Mutational analysis of a minibinder designed against ClpS

The starting design was an 80-residue helical minibinder with a strongly acidic N-terminus, and it had no well-defined modelled position on its target, the ATP-dependent Clp protease adapter protein ClpS. Binding was never measured; all structures and outcomes described here were computed.

Target sequence: MGDVSVAPTEIERPESSEAPVERPEPDVPWATLVHNDPVNLMSYVTYVFRSYFGYPKDKADKLMLDVHHKGRAVVSTGSREEMERDVQAMHGYGLWATLTRDR

Starting design: GEEEEEEDEDEELLANNPALPRLLLQARRLLQAGDIESAAELLRSSDAENARNVLRFFQKIPERNPQMREVFERVLRELQ

Predicted starting complex, target first:
């Protein structure tokens, strides 16, 4: 489903979506990407992922290593509204984060 | 390995000391802005152990970020 109505960060079709049953159609989740920022330290990044997302250490470390070695990681997926909140939270922790739709 | 164990210890320090991640974030933003004097003053006015930990964390800035390393080195000189 290559509907251009979902290409922007704002999705025109899903204005009628409900959270319990709603997935936008086509159902491509949104994602929070965290990008490597040369100032952000590995231990601080792990701390943020464990502190905000509640991830166990091994998952937080894997995501951190992806950020550090691969330049970015998808740290969360979900509705646009949930991912907007996650991106803002990452900015509050001082991480470089962006909102994206299924790569 | 030893590097992963050091990162685990640092993560635990951040988790157990809520003032430290806040200080680290404040200092990092000043380094990113190139504000040498404000970064130095922030660290001078902070809890000494927390400031030492923030400086230790910044010594790990990778060599591929020479601009940030230069700013950090200037902050160190200002603290002298």
């Amino acid at each position: 489903m290559g509907d251009v109505s979902v290409a922007p960060t704002e999705i025109e079709r899903p204005e009628s979506s409900e959270a319990p049953v709603e997935r936008p159609e086509p159902d491509v989740p949104w994602a929070t990407l965290v990008h490597n920022d040369p100032v952000n330290l590995m231990s601080y990044v792990t701390y943020v992922f464990r502190s905000y997302f509640g991830y166990p250490k091994d998952k937080a470390d894997k995501l951190m290593l992806d950020v550090h070695h691969k330049g970015r990681a998808v740290v969360s997926t979900g509705s646009r509204e949930e991912m907007e909140r996650d991106v803002q939270a990452m900015h509050g922790y001082g991480l470089w984060a962006t909102l994206t739709r299924d790569r | 390995g030893e590097e992963e164990e050091e990162e685990d210890e640092d993560e635990e320090l951040l988790a157990n000391n809520p003032a430290l991640p806040r200080l680290l974030l404040q200092a990092r933003r000043l380094l990113q802005a190139g504000d040498i004097e404000s970064a130095a003053e922030l660290l001078r006015s902070s809890d000494a152990e927390n400031a030492r930990n923030v400086l230790r964390f910044f010594q790990k800035i990778p060599e591929r970020n020479p601009q940030m390393r230069e700013v950090f080195e200037r902050v160190l000189r200002e603290l002298q």

Each candidate was made from the best design so far and compared with it. Mutations always refer to the binder, and target residues are labelled as belonging to ClpS.

1. With L14->M and L24->R, predicted binding deteriorated relative to the starting design. The first mutation put a more flexible hydrophobic side chain in helix 1, and the second put a charge in place of a leucine in helix 2. Neither design docked reliably, so the loss could not be traced to any contact.

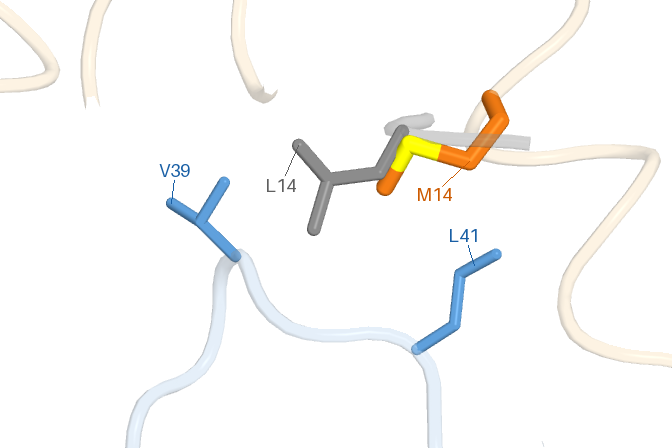
L14->M near ClpS V39 and L41, with the old binder laid onto the new pose; close-ups show the old side chain in gray, the new one in orange and target residues in blue. Each close-up shows one of several predicted models, with close polar atoms joined by dashes; the description keeps to bonds found in a majority of the models.

2. In the E11->R, F57->Y candidate, computed recognition of ClpS was poorer than in the starting design. A charge was reversed in helix 1 and a hydroxyl added to an aromatic ring in helix 4, but the binder's placement remained uncertain.

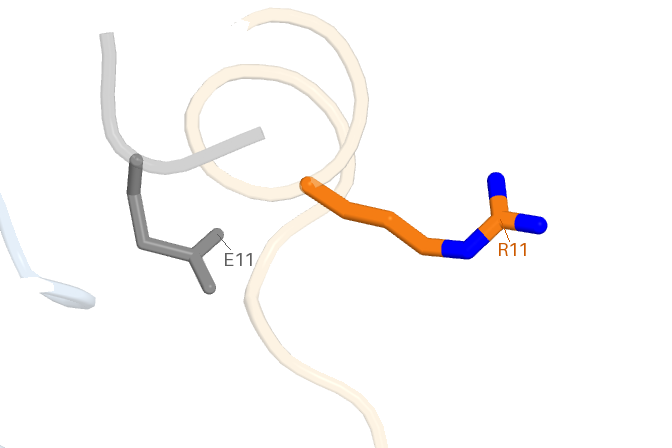
E11->R, with the old binder laid onto the new pose and no ClpS residue close enough to be drawn.

3. The pair R29->Y and K60->L was predicted to reduce affinity. It replaced positive charges in helices 2 and 4 with an aromatic and an aliphatic side chain. The added hydrophobic surface did not produce a defined interface.

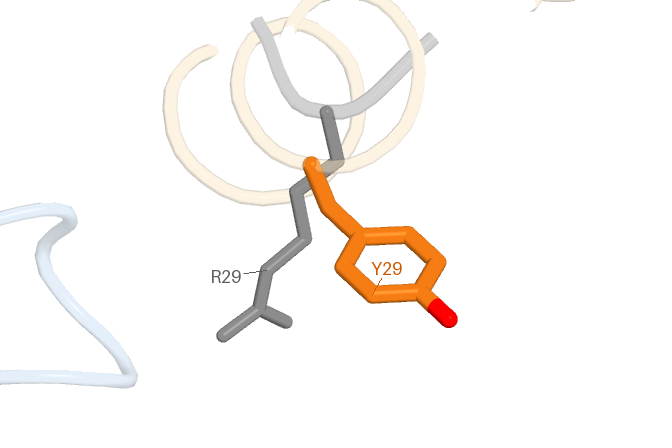
R29->Y, with the old binder laid onto the new pose and no ClpS residue within drawing range.

4. For R29->I with F57->H, modelled affinity was compromised. Helix 2 received a branched hydrophobic residue and helix 4 a smaller, more polar ring. Without a dependable binding mode, contacts offered no explanation.

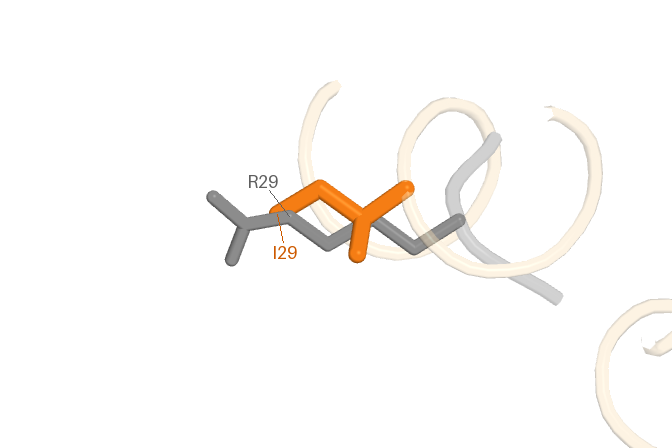
R29->I, with the old binder laid onto the new pose and no ClpS residue near enough to appear.

5. The candidate carrying L25->I and N65->K was expected to bind more loosely than the starting design. These mutations moved a side-chain branch closer to the backbone of helix 2 and added a positive charge to a loop. The binder still did not settle on the target, and the starting design was kept.

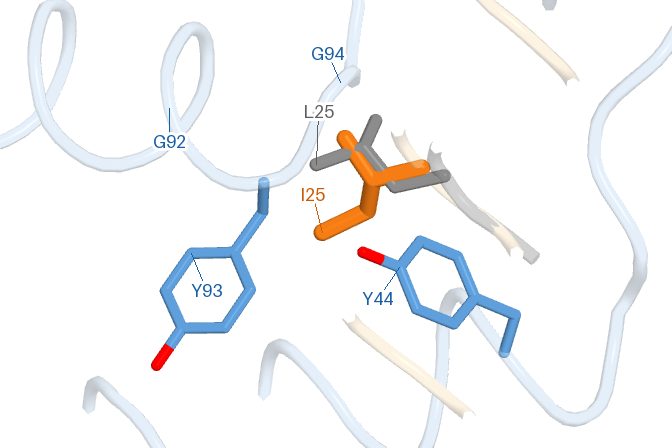
L25->I beside ClpS Y44, G92, Y93 and G94.

6. With L24->F and Q32->R, predicted binding improved over the starting design. Both positions lie in helix 2, and the binder now adopted a defined position. F24 rested against ClpS L41 and Y44, while R32 formed a salt bridge with ClpS D37 and lay against ClpS V39. An aromatic ring suits a hydrophobic patch, and arginine can pair with an acid while its stem covers a nonpolar neighbour. Either or both may have anchored the helix. This candidate became the best design so far.

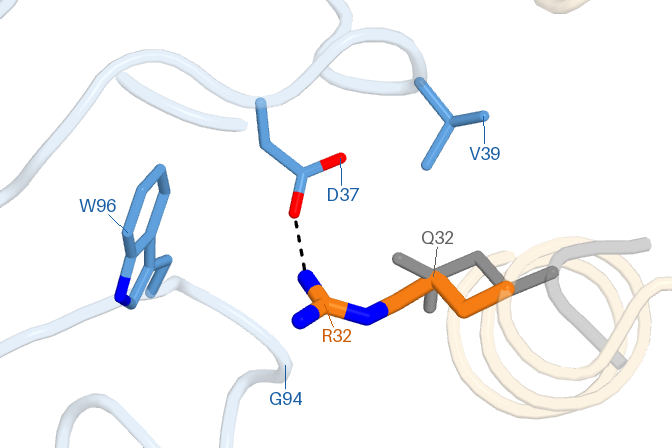
Q32->R with ClpS D37, V39, G94 and W96.

7. In the E11->D, P21->K, L25->Q candidate, computed recognition was far poorer than in the best design so far. Previously, E11 in helix 1 had contacted ClpS T46 and Y47 and paired with ClpS R50. In helix 2, P21 had rested on ClpS Y47 and L25 on ClpS Y93. After the mutations, the defined binding mode was lost. Shortening the acid and putting polar groups against the tyrosines were both plausible causes, but their effects could not be separated.

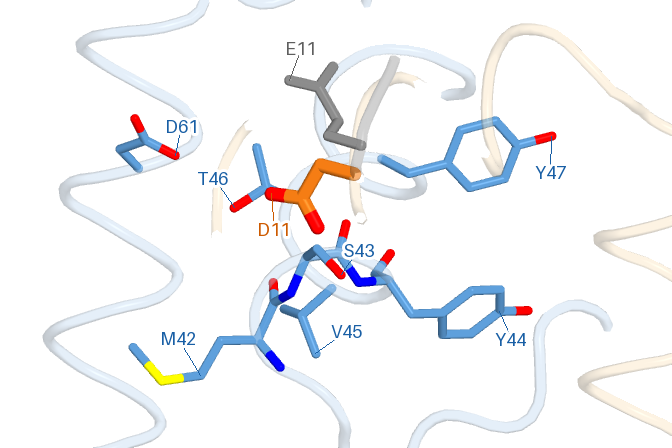
E11->D, with the variant laid onto the earlier design's pose, among ClpS M42, S43, Y44, V45, T46, Y47 and D61.

8. The single mutation E7->R was predicted to enhance affinity greatly. In helix 1, E7 had made a hydrogen bond to the backbone of ClpS S43, whereas R7 lay against ClpS M42. Elsewhere, binder R29 gained a hydrogen bond to the backbone of ClpS G92. The long arginine side chain probably covered the methionine better, and its charge may also have eased repulsion within the acidic N-terminus. The mutation was carried forward.

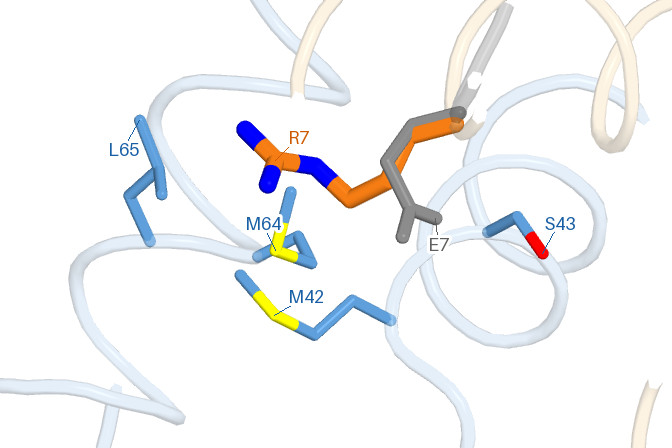
E7->R with ClpS M42, S43, M64 and L65.

9. For R7->A, modelled affinity was severely compromised. The alanine lost the contact with ClpS M42 and only grazed ClpS S43, and a new contact between binder M68 and ClpS V39 did not compensate. This suggested that the advantage of R7 came from its own reach or charge, beyond the mere removal of glutamate. R7 was retained.

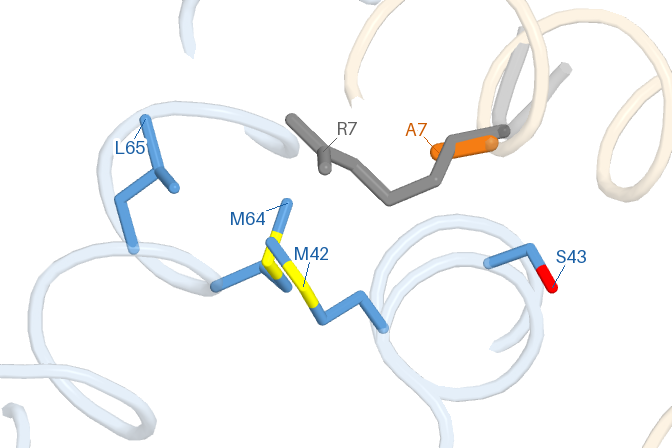
R7->A with ClpS M42, S43, M64 and L65.

10. The candidate carrying S45->A and K60->V was expected to bind more loosely than the best design so far. Position 45, in helix 3, had no persistent contact with the target as either residue. K60, in helix 4, had lain against ClpS L41, which the valine scarcely reached. That weakened contact was the more visible change, although this candidate alone could not assign the cause.

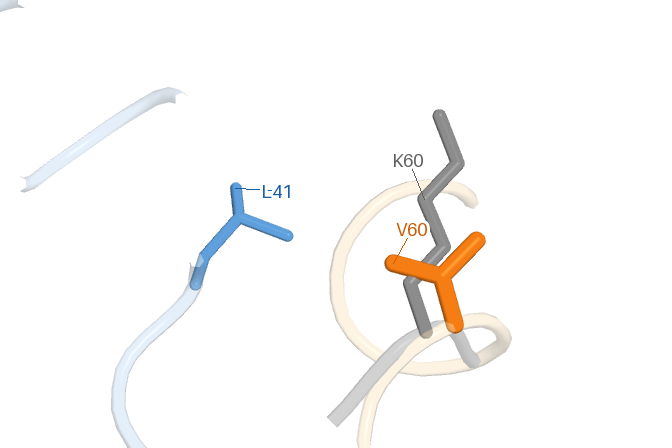
K60->V beside ClpS L41, in the candidate also carrying S45->A.

11. With P21->A, predicted binding deteriorated. Both residues rested against ClpS Y47, so the contacts did not directly explain the result. The proline ring may have fitted the aromatic face more fully than a methyl group, or stiffened this part of helix 2. P21 was kept.

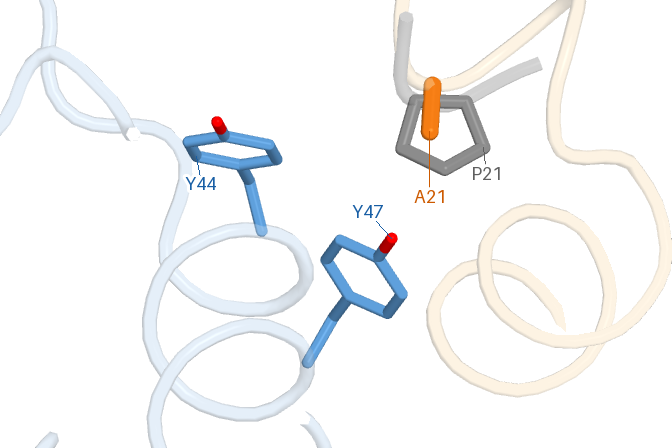
P21->A with ClpS Y44 and Y47.

12. In the candidate with K60->V alone, computed recognition was far poorer than in the best design so far. The contact with ClpS L41 again all but disappeared. Although charged at its tip, lysine has a long hydrocarbon stem, and valine was presumably too short to replace it. The contacts did not reveal why the loss had been milder alongside S45->A.

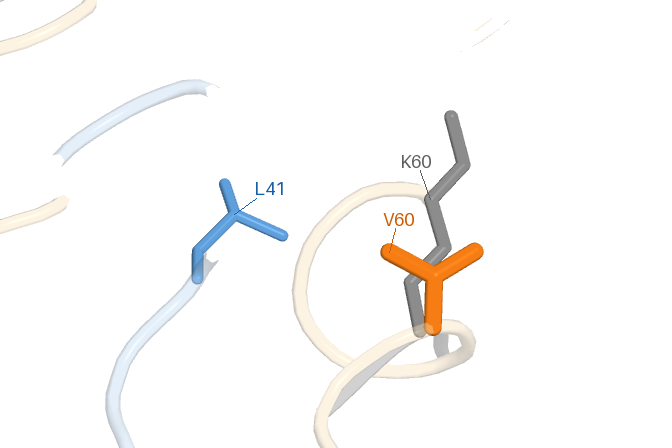
K60->V as a single mutation, beside ClpS L41.

13. The combination E11->T, R28->L and L31->F was predicted to enhance affinity. T11 gave up the salt bridge with ClpS R50, but kept the contacts with ClpS T46 and Y47 and added a hydrogen bond to the backbone of ClpS S43. In helix 2, L28 exchanged the arginine's hydrogen bonds to ClpS N40 and the ClpS G94 backbone for contact with ClpS V39. F31 also reached that valine, where L31 had made no lasting contact. Binder R32 took over hydrogen bonding to the ClpS G94 backbone, and binder P62 came to rest on ClpS P38. Better burial of the valine may have outweighed the lost polar interactions, though no mutation could be credited individually. All three were carried forward.

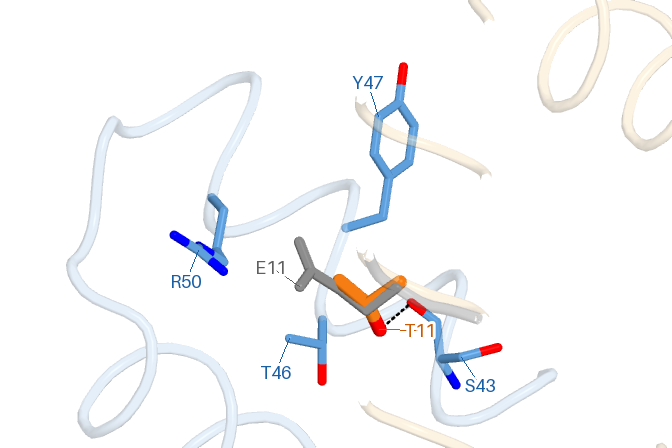
E11->T with ClpS S43, T46, Y47 and R50.

14. For L28->I, F57->I and P62->A together, modelled affinity was heavily compromised. I28 still touched ClpS V39, and I57, in helix 4, still touched ClpS L41, but the loop residue A62 no longer held the contact with ClpS P38. Binder F31 also left ClpS V39, while R32 moved against it. The smaller or differently branched side chains probably fitted this stretch of the target less closely, despite remaining hydrophobic. None was kept.

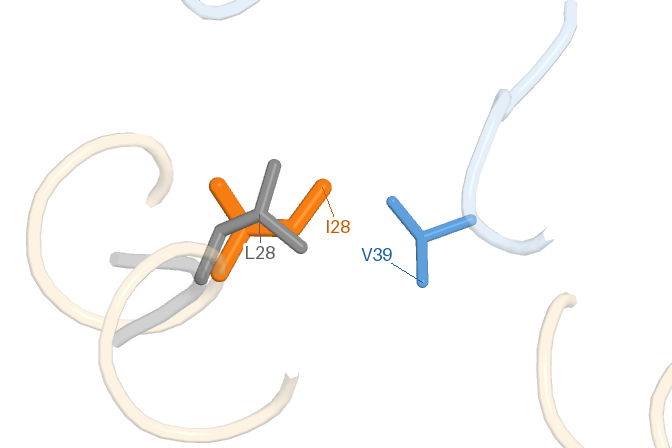
L28->I beside ClpS V39.

15. The A15->E candidate was expected to bind about as tightly as the best design so far. In helix 1, A15 had only brushed ClpS Y47, whereas E15 lay against ClpS Y47 and R50 and formed a salt bridge with the latter. Binder E12, however, lost its own salt bridge to that arginine. One glutamate seemed simply to have replaced the other, and the mutation was not adopted.

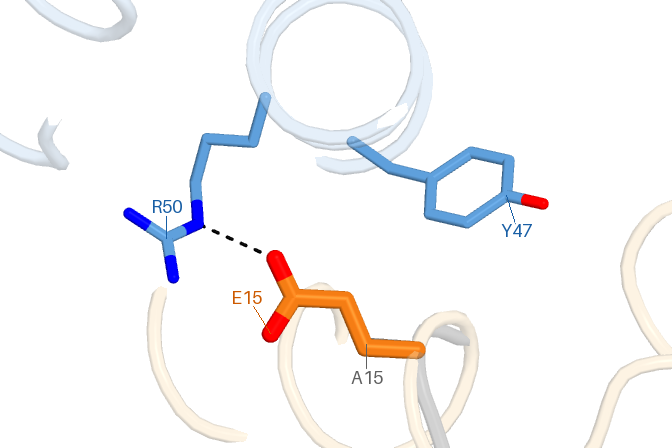
A15->E with ClpS Y47 and R50.

16. With D10->E, predicted binding held roughly steady. D10, in helix 1, had made only glancing contact with ClpS S43, while the longer glutamate lay against it and formed a hydrogen bond. Binder E4 also came close to the like-charged ClpS D61, which may have offset any gain. D10 was retained.

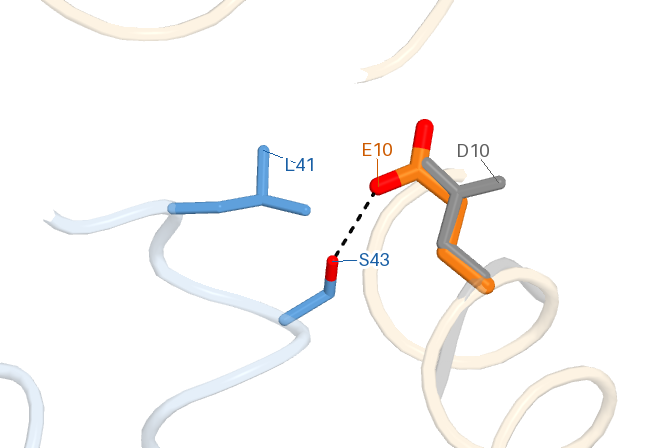
D10->E with ClpS L41 and S43.

The best design overall was candidate 13, carrying E7->R, E11->T, L24->F, R28->L, L31->F and Q32->R. It had a confidently modelled interface and was predicted to bind far better than the starting design.

Final design: GEEEEERDEDTELLANNPALPRLFLQALRLFRAGDIESAAELLRSSDAENARNVLRFFQKIPERNPQMREVFERVLRELQ

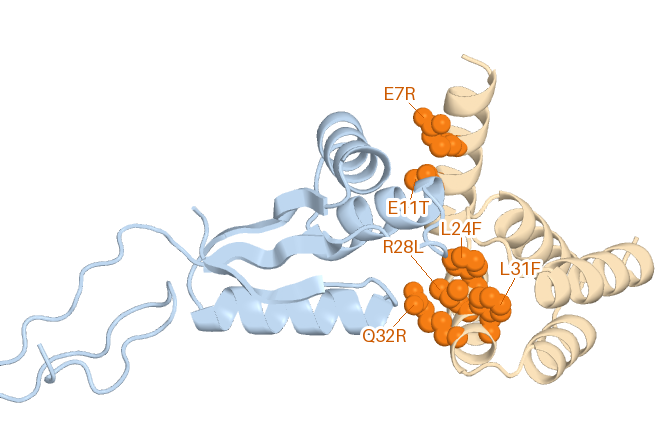
The final complex, with ClpS in pale blue, the binder in pale orange and side chains that differ from the start as orange spheres.

Taken together, the predictions favored close nonpolar coverage of ClpS P38, V39 and L41. Binder P62 covered the proline, L28 and F31 the valine, and F24, F57 and the long stem of K60 the leucine, with I61 spanning valine and leucine. The ClpS tyrosines Y44, Y47 and Y93 were met by hydrophobic side chains at binder positions 14, 21, 24 and 25, and proline was preferred to alanine at 21. At position 7, beside ClpS M42, arginine was strongly favored over glutamate or alanine.

The favored design supported this core with polar contacts. Binder R32 paired with ClpS D37, and the acids D8 and E12 with ClpS K57 and R50, respectively, while T11, R29, R32 and E63 made hydrogen bonds to the target backbone. The predictions argued against shortening the side chains at positions 7 and 60 and, less certainly because the mutations were combined, against polar residues at 21 and 25 or reshaping at 28, 57 and 62. They offered no reward for a second acid competing for ClpS R50, or for a new hydrogen bond accompanied by an acid approaching ClpS D61.